Designing a minibinder against a Marinomonas N-acetyltransferase

The target is a RimJ/RimL family N-acetyltransferase from Marinomonas.

Target sequence: MKTELQLRPANMNDADCLLAWRNDRATREASLCTARVEVADHIKWLRSAISNDQQRLYIAEVNHRAVGSIRADREGECWILSWTVAPRSRGKGIAQQMLKCFIEGCNETLLAQIKVNNIASQKVAVRAGFVLQDVQDGIFFYQRNAD

The starting binder, a helical miniprotein of 83 residues: MADRRRRRRRARRALLRALRRFRRNVFINPDNLNARLFRRLVRRLKRAVIRYSAATGDQSLADWFEEYFANGGEAYLAALGQQ

Here is the predicted structure of the unmutated complex.
């Protein structure tokens, strides 16, 4: 159990790492919105995300080090998931572990919207049991039903 | 108008089937994947993408397919595991 990943709720002390990860070029290119995020907008967003029951934001940790984040946004009866692996932690299966950990704690219908060219995230979703439901304007729409 | 909607729905369904089959073999069962099977999956996917683009007018999938599969899928495999 030496490398077990755990999820904890994000807090305002995570602002700098979340911003750095969000603005990394690879992260931006994989995201639906590719623009850089300004510090002031990020802080405003994070305060809202932490205090809002329509959003859940977790930091993934391995050996007490932050390795990524996973975010759920409420959409009707479902949650839309987004996940980011810290640049220095990529290539180590972190995304797969984060999603598995989140799913074990959540028995609700989950959605993911992933660019057609984001092959890594598609693989993670499919291996976690998401099923492709639709494609529109270069975006794949994935769904994983509650048990 | 109703016939166009039916053609679009059928083309989308066929595309989704081809994509699910492709992903099952490539993401879930990679140990059984060889060059012959991969080429067969790519050909099937190509036909579905062409049908989808023709029925819907949405060229995003055709552009994606050309980017990754024009040379037999080498770009796709590189992006998948070994950038």

The site spans a target helix carrying Ile119, Gln122, Lys123, Val126 and Arg127, strands carrying Leu132 through Val135, Phe140 and Tyr142, and loops around Val116 and Gly138. Throughout, residues numbered above 100 are the target's, and the rest are the binder's.

All structures and binding outcomes here are computational estimates, and none has been measured. Each candidate is made from and compared with the current lead, initially the starting binder, and its changes carry forward only if it takes over that role.

1. What do L16R and L80W do, given that Leu16 in the binder's first helix rests on target Leu132, Gln133 and Asp134, and Leu80 in its fourth meets Ile119? Result: Predicted binding is far weaker, and the starting binder stays. The candidate cannot be placed reliably on the target. A charge beside Leu132 or a bulky ring against Ile119 could each spoil the fit.

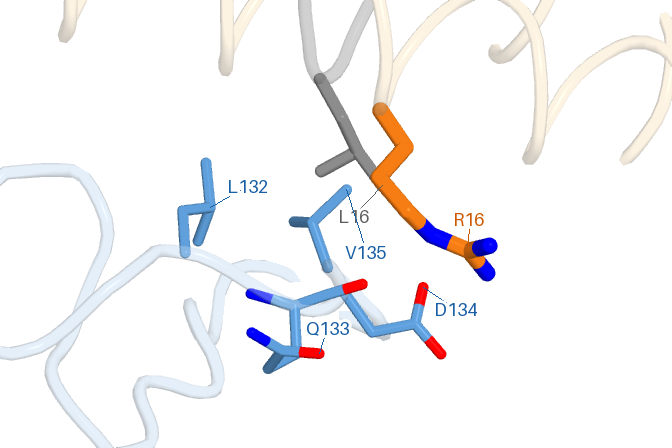
L16R beside target Leu132, Gln133, Asp134 and Val135, with the old side chain gray, the new one orange and target residues blue. Throughout, dashed lines are the polar contacts of just the one model drawn; the text goes by what most predictions agree on, which may be fewer bonds.

2. How does the binder fare with Y52M, W64D and Y76I? Tyr52 in the second helix grazes target Val135, Trp64 in the third lies against Val116 and hydrogen-bonds to its backbone, and Tyr76 in the fourth contacts Ile119. Result: The candidate comes out far behind in the prediction, with no dependable bound arrangement. Aspartate has neither tryptophan's broad surface nor its hydrogen-bond donor, making W64D a plausible cause, though the other changes may contribute.

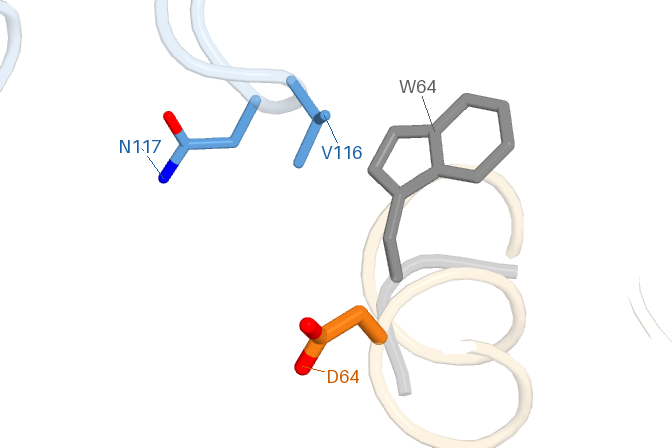
W64D near target Val116 and Asn117, with the candidate laid onto the earlier design's pose.

3. What follows from R23V, D58W and W64L? Arg23 in the first helix leans on target Val126, loop residue Asp58 sits near the similarly charged Asp137, and Trp64 holds Val116. Result: The predicted loss is large, and the binding geometry is uncertain. Leucine is hydrophobic but cannot supply tryptophan's hydrogen bond, while valine lacks arginine's reach and polar tip. Either might outweigh any relief of repulsion at Asp137.

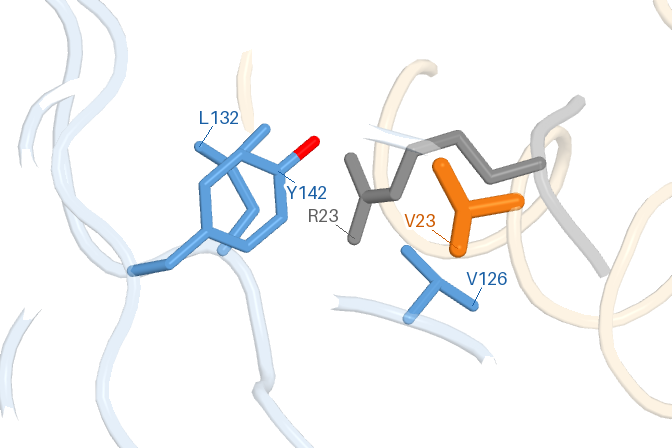
R23V with target Val126, Leu132 and Tyr142.

4. How do S60T, W64M and Y68T affect the third helix's hold? Ser60 and Trp64 hydrogen-bond to the target backbone at Gly138 and Val116, respectively, and Tyr68 covers Asn117 and Ile119. Result: The set is computed to be highly unfavorable, and no trustworthy complex emerges. Removing the aromatic rings probably strips away much of this helix's packing surface, although no change is tested alone.

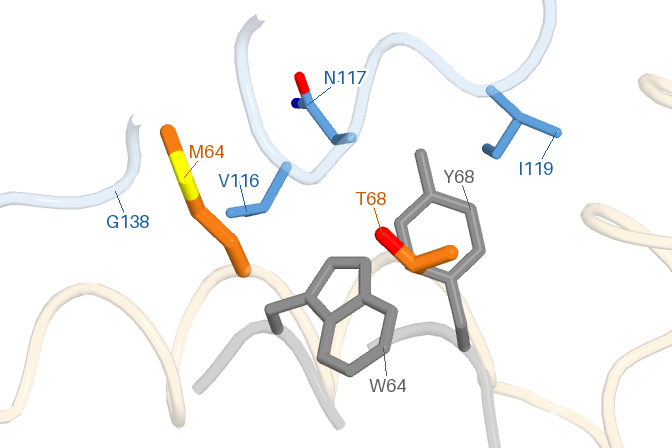
W64M and Y68T with target Val116, Asn117, Ile119 and Gly138.

5. What happens with I28L and F38L, where Ile28 in the first helix touches target Val126 and Arg127, and Phe38 in the second has no lasting target contact? Result: This is a predicted gain, and the candidate becomes the current lead with both changes. Leu28 meets the same partners and Leu38 stays off the target, so the contacts do not explain the gain. Leucine's greater preference for helices may help.

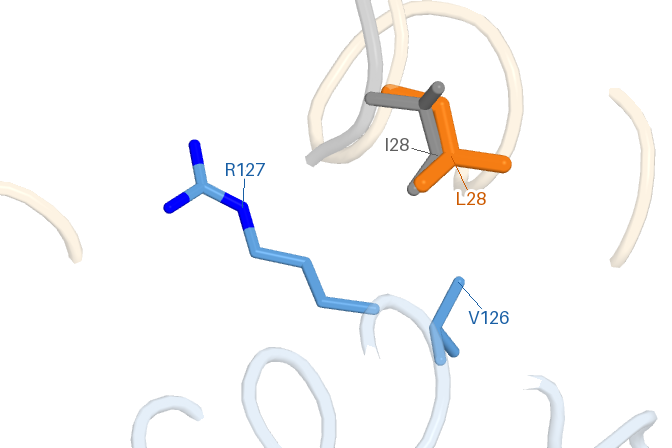
I28L against target Val126 and Arg127.

6. What is the effect of R23Q, E74D and Q83D? In the current lead, Arg23 hydrogen-bonds to target Gln122 and Tyr142 and lies on Phe140, Glu74 in the fourth helix has no regular target partner, and terminal Gln83 touches Ala120. Result: Predicted binding is much stronger, and all three changes enter the current lead. Gln23 keeps the bond to Tyr142 and settles against Val126, Asp74 stays off the target, and Asp83 still meets Ala120. A shorter polar side chain may suit this partly hydrophobic spot better than arginine, but the aspartates could share the credit.

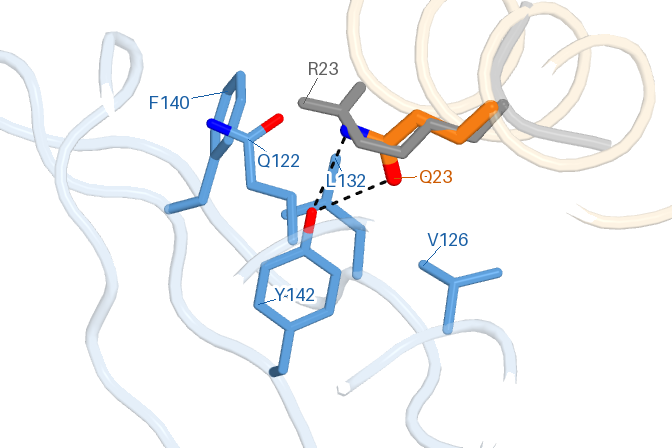
R23Q among target Gln122, Val126, Leu132, Phe140 and Tyr142.

7. Where do F27I and Y52F leave the design? Phe27 in the first helix spreads over target Ile119, Gln122, Lys123 and Val126, while Tyr52 only brushes Val135. Result: The prediction is about level, so the current lead stays. Ile27 covers Lys123, Val126 and Arg127, and Phe52 remains marginal. Binder Ala79 reaches Ile119, and Ser60 and Tyr68 gain hydrogen bonds to the target backbone, perhaps offsetting the missing ring.

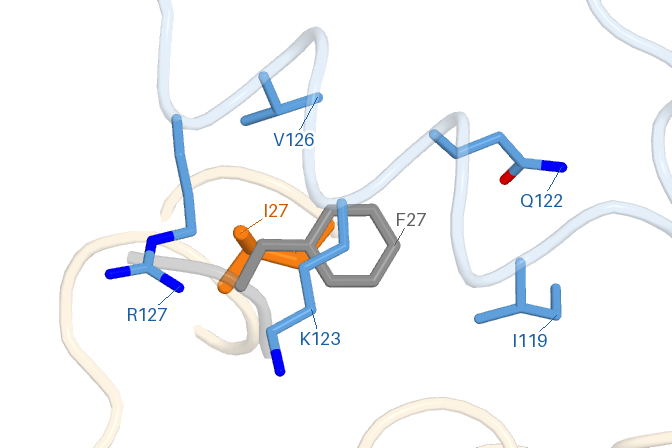
F27I with target Ile119, Gln122, Lys123, Val126 and Arg127.

8. What if F27I comes with V49T and L80V? Phe27 lies along the target helix, Val49 in the binder's second helix has no persistent target contact, and Leu80 rests on Ile119 and Lys123. Result: The candidate comes out behind in the prediction. Ile27 shifts toward Arg127 and Val80 offers only a backbone hydrogen bond to Lys123, so both leave Ile119. That may cost more than new hydrogen bonds elsewhere return, or polar Thr49 may disturb the binder's own packing.

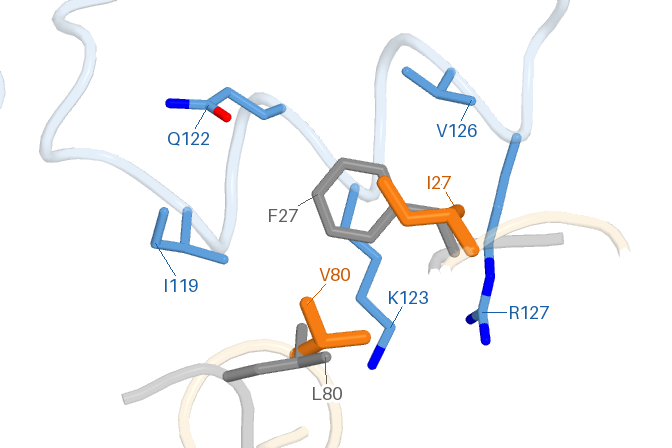
F27I and L80V with target Ile119, Gln122, Lys123, Val126 and Arg127.

9. How do Y52F, D58P and D83V play out, with Tyr52 skimming target Val135, Asp58 near Asp137 and Asp83 on Ala120? Result: Predicted binding is weaker. Phe52 and Pro58 make no sustained target contact, and Val83 still touches Ala120. Removing a like-charge pairing is not enough here. Proline may strain the loop, or the terminus may prefer an acid, but the contacts leave the cause open.

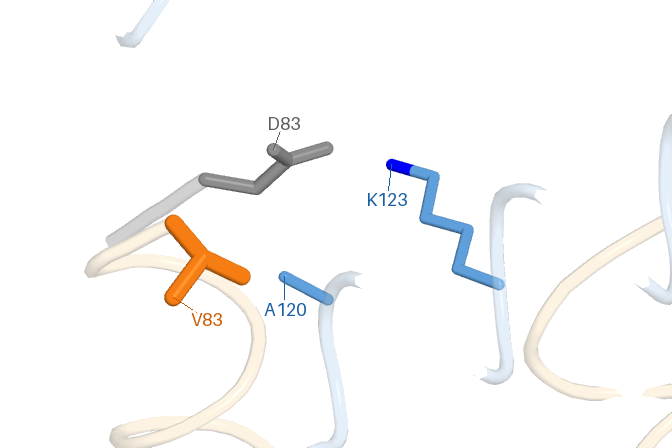
D83V near target Ala120 and Lys123.

10. What comes of pairing F27I with Q82A? Phe27 spans the target helix from Ile119 to Val126, and Gln82 in the binder's fourth helix has no stable target partner. Result: Predicted binding is essentially unchanged, and neither change is kept. Ile27 again meets Lys123, Val126 and Arg127, Ala79 picks up Ile119, and Ser60 and Tyr68 bond to the target backbone. An aliphatic side chain seems adequate at position 27.

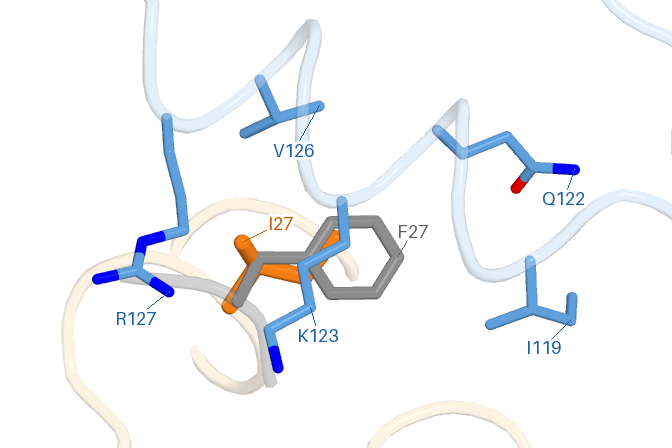
F27I beside target Ile119, Gln122, Lys123, Val126 and Arg127.

11. What do L28I and S60T bring, when Leu28 sits on target Val126 and Arg127 and Ser60 lightly touches Gly138? Result: The candidate roughly ties in the prediction, and the current lead holds. Ile28 keeps Val126 but loses Arg127, while Thr60 grazes Asp137 and Gly138. Both changes preserve the side chain's general chemistry, which may be why the pair is tolerated.

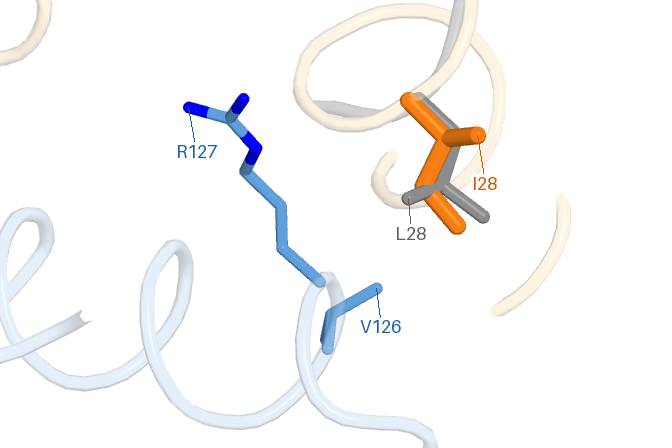
L28I against target Val126 and Arg127.

12. How does R24E combine with F27I? In the first helix, Arg24 has no consistent target contact, while Phe27 covers Ile119, Gln122, Lys123 and Val126. Result: The pair is computed to be about neutral and is not adopted. Glu24 also stays off the target, and Ile27 retains Lys123 and Val126. New contacts, including binder Tyr52 on Val135 and Leu61 on Phe140, may compensate for the smaller side chain.

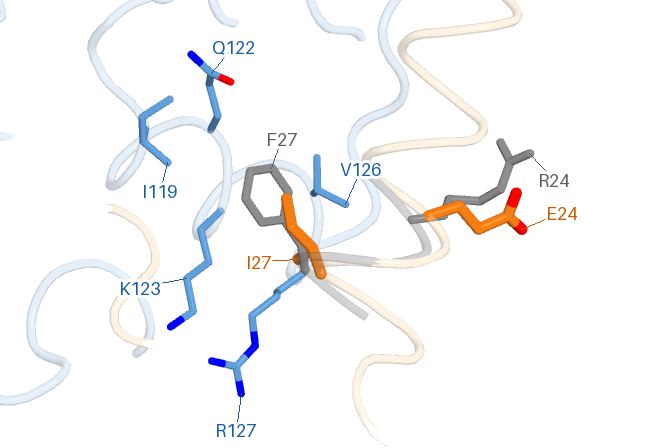
F27I and R24E with target Ile119, Gln122, Lys123, Val126 and Arg127.

13. What happens under Q23Y, L61M and Y68S? Gln23 touches target Val126 and bonds to Tyr142, while in the third helix Leu61 meets Val135 and Tyr68 covers Asn117 and Ile119. Result: They give a predicted loss. Tyr23 trades its partners for Gln122 and Phe140, Met61 adds Phe140, and Ser68 falls out of contact. Binder Arg20 and Leu80 also lose packing against Leu132 and Ile119, respectively. The missing Tyr142 bond and thinner cover on Ile119 are both plausible causes.

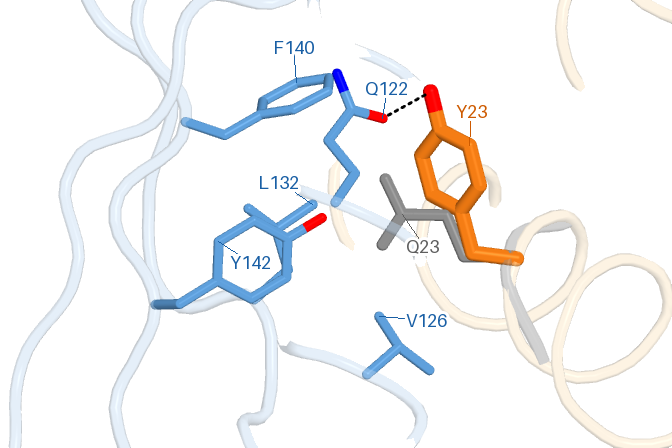
Q23Y among target Gln122, Val126, Leu132, Phe140 and Tyr142.

14. What do R12H, Q23I and L61D do together? Arg12 in the first helix forms a salt bridge with target Asp134, Gln23 engages Val126 and Tyr142, and Leu61 lies on Val135. Result: The candidate falls far behind in the prediction. His12 makes a hydrogen bond in place of the bridge, Ile23 meets Val126 and Leu132 without bonding to Tyr142, and Asp61 only skims Val135 and Asp137. Binder Trp64 also loses its bond to Val116. Lost polar contacts and an acid beside Asp137 probably add up.

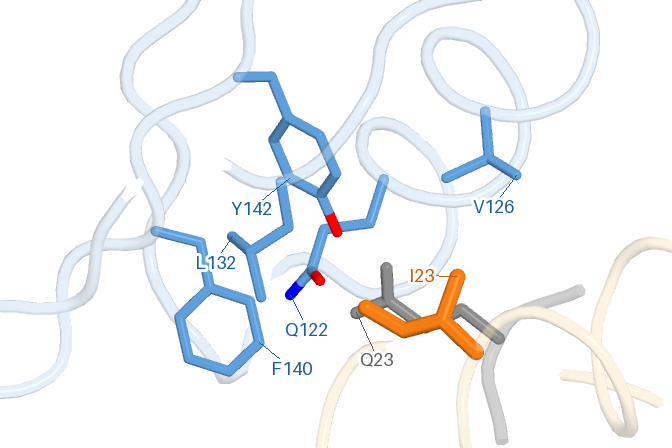
Q23I with target Gln122, Val126, Leu132, Phe140 and Tyr142.

15. How does the design respond to R20P, Q23M and L61R? Arg20 in the first helix lies on target Leu132 and bonds to its backbone, Gln23 contacts Val126 and Tyr142, and Leu61 touches Val135. Result: Predicted binding is much weaker, with no reliable placement on the target. Proline may distort the helix, methionine cannot reproduce glutamine's hydrogen bonding, and arginine brings charge to a hydrophobic contact. Their effects cannot be separated.

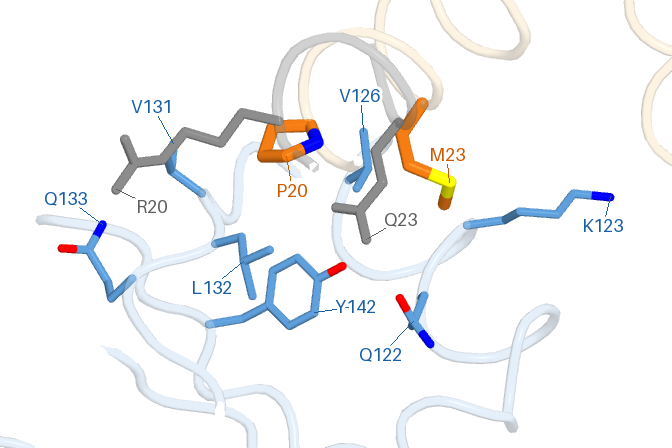
Q23M and R20P with target Gln122, Val126, Leu132, Tyr142 and neighbors.

16. What about L28Q, D58K and D83Q, where Leu28 rests on target Val126 and Arg127, Asp58 neighbors Asp137, and Asp83 meets Ala120? Result: The combination is computed to be unfavorable. Gln28 touches Val126 and bonds to its backbone but leaves Arg127, Lys58 hardly reaches Asp137, and Gln83 disengages. Binder Asp74 gains a salt bridge to Lys123, yet Arg20, Tyr68 and Tyr76 each lose packing. The new polar contacts apparently do not repay that loss.

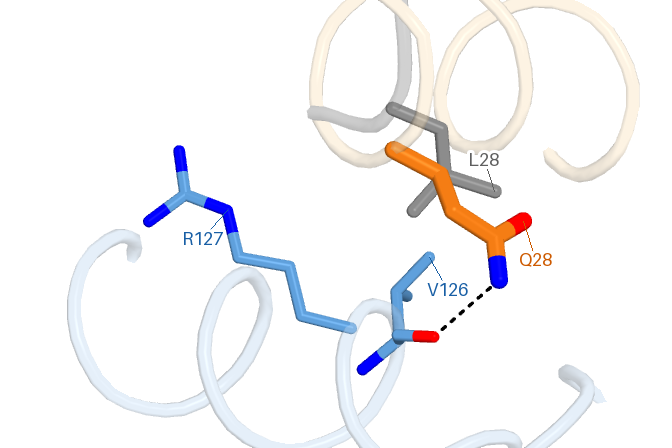
L28Q against target Val126 and Arg127.

17. Where do R12K and Q23V take the binder, given Arg12's salt bridge to target Asp134 and Gln23's contacts with Val126 and Tyr142? Result: A large predicted loss follows. Lys12 preserves the bridge and adds a bond to the Val135 backbone, whereas Val23 keeps Val126 but cannot bond to Tyr142. Binder Arg20 and Tyr68 lose some packing as new hydrogen bonds form elsewhere. Since the bridge survives, Q23V is the likelier cause.

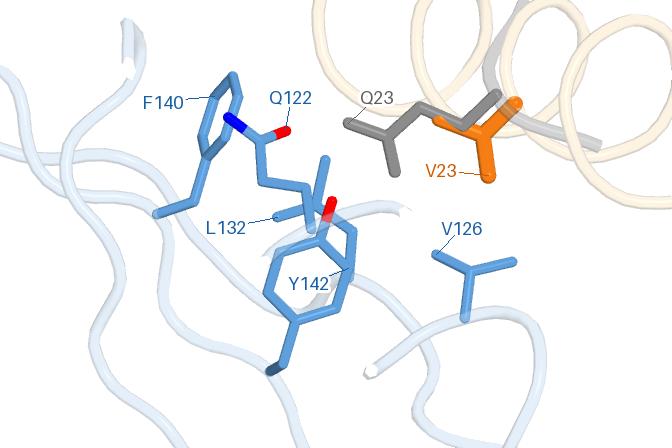
Q23V among target Gln122, Val126, Leu132, Phe140 and Tyr142.

18. What is the effect of Q23E, E67R and L80A? Gln23 meets target Val126 and Tyr142, Glu67 in the third helix has no regular target contact, and Leu80 covers Ile119 and Lys123. Result: Predicted binding stays about the same, as does the choice of current lead. Glu23 keeps Val126 and the Tyr142 hydrogen bond, suggesting that glutamine's shape and accepting oxygen matter more than its neutrality. Arg67 brushes Asn117, and Ala80 bonds through its backbone to Lys123. Binder Ala79 moves onto Ile119, perhaps standing in for the leucine.

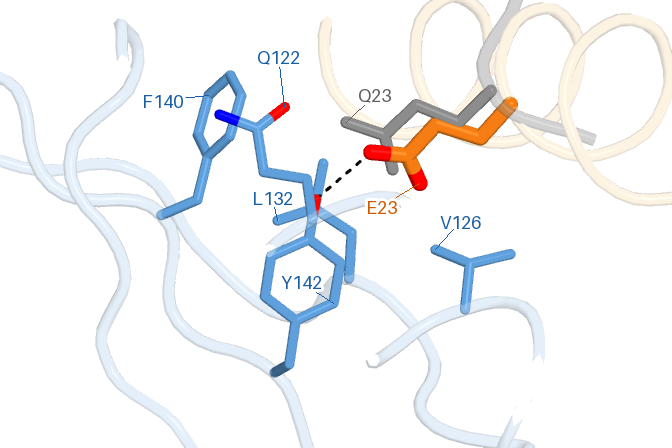
Q23E with target Gln122, Val126, Leu132, Phe140 and Tyr142.

19. How do L28I and I50V fare, with Leu28 on target Val126 and Arg127 and Ile50 in the second helix making no lasting target contact? Result: The candidate comes out behind in the prediction and is dropped. Ile28 loses Arg127 and Val50 stays off the target. Despite some new contacts, binder Tyr76 and Leu80 leave Ile119, and Tyr68 leaves Asn117. Because L28I is tolerated alongside S60T, I50V may be shifting the helices from within.

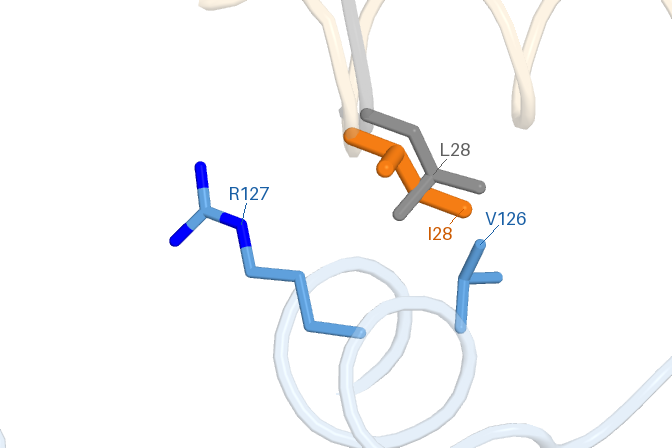
L28I beside target Val126 and Arg127.

The best design overall is candidate 6, which carries R23Q, I28L, F38L, E74D and Q83D. Its predicted binding is far stronger than the starting binder's, and its interface is modelled with confidence.

Final sequence: MADRRRRRRRARRALLRALRRFQRNVFLNPDNLNARLLRRLVRRLKRAVIRYSAATGDQSLADWFEEYFANGGDAYLAALGQD

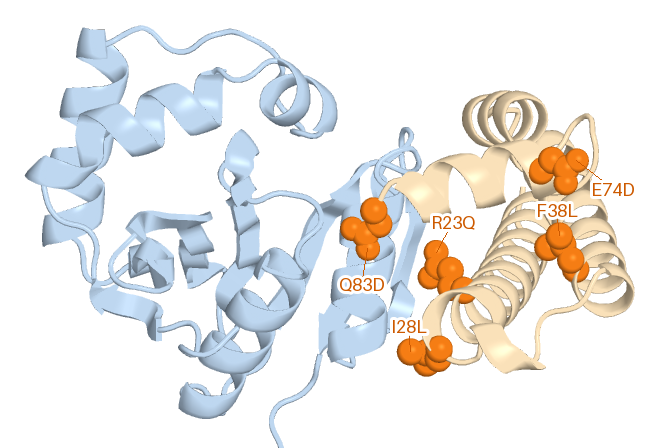
The whole final complex, with the target pale blue, the binder pale orange and side chains that differ from the start as orange spheres.

What does this target want from a binder? Along the first helix, the predictions favor a positive charge at position 12 for target Asp134, leucines at 16 and 19 around Leu132, and Arg20 bonding to that residue's backbone. Position 23 appears to need a medium-length polar side chain, glutamine or glutamate, that touches Val126 while bonding to Tyr142. Positions 27 and 28 suit hydrophobic residues against the target helix, with phenylalanine or isoleucine at 27 and leucine the safer choice at 28.

On the other helices, the predictions favor Leu61 on target Val135, Trp64 on Val116, and cover for Ile119 from Tyr68, Tyr76 and a residue at 79 or 80. They disfavor candidates that replace Trp64, put a charge at 16 or 61, place a hydrophobic residue at 23, or introduce proline at 20 or 58. Positions 49 and 50 also deserve care despite lying off the interface. Every candidate combines changes, so these preferences for individual positions remain inferences.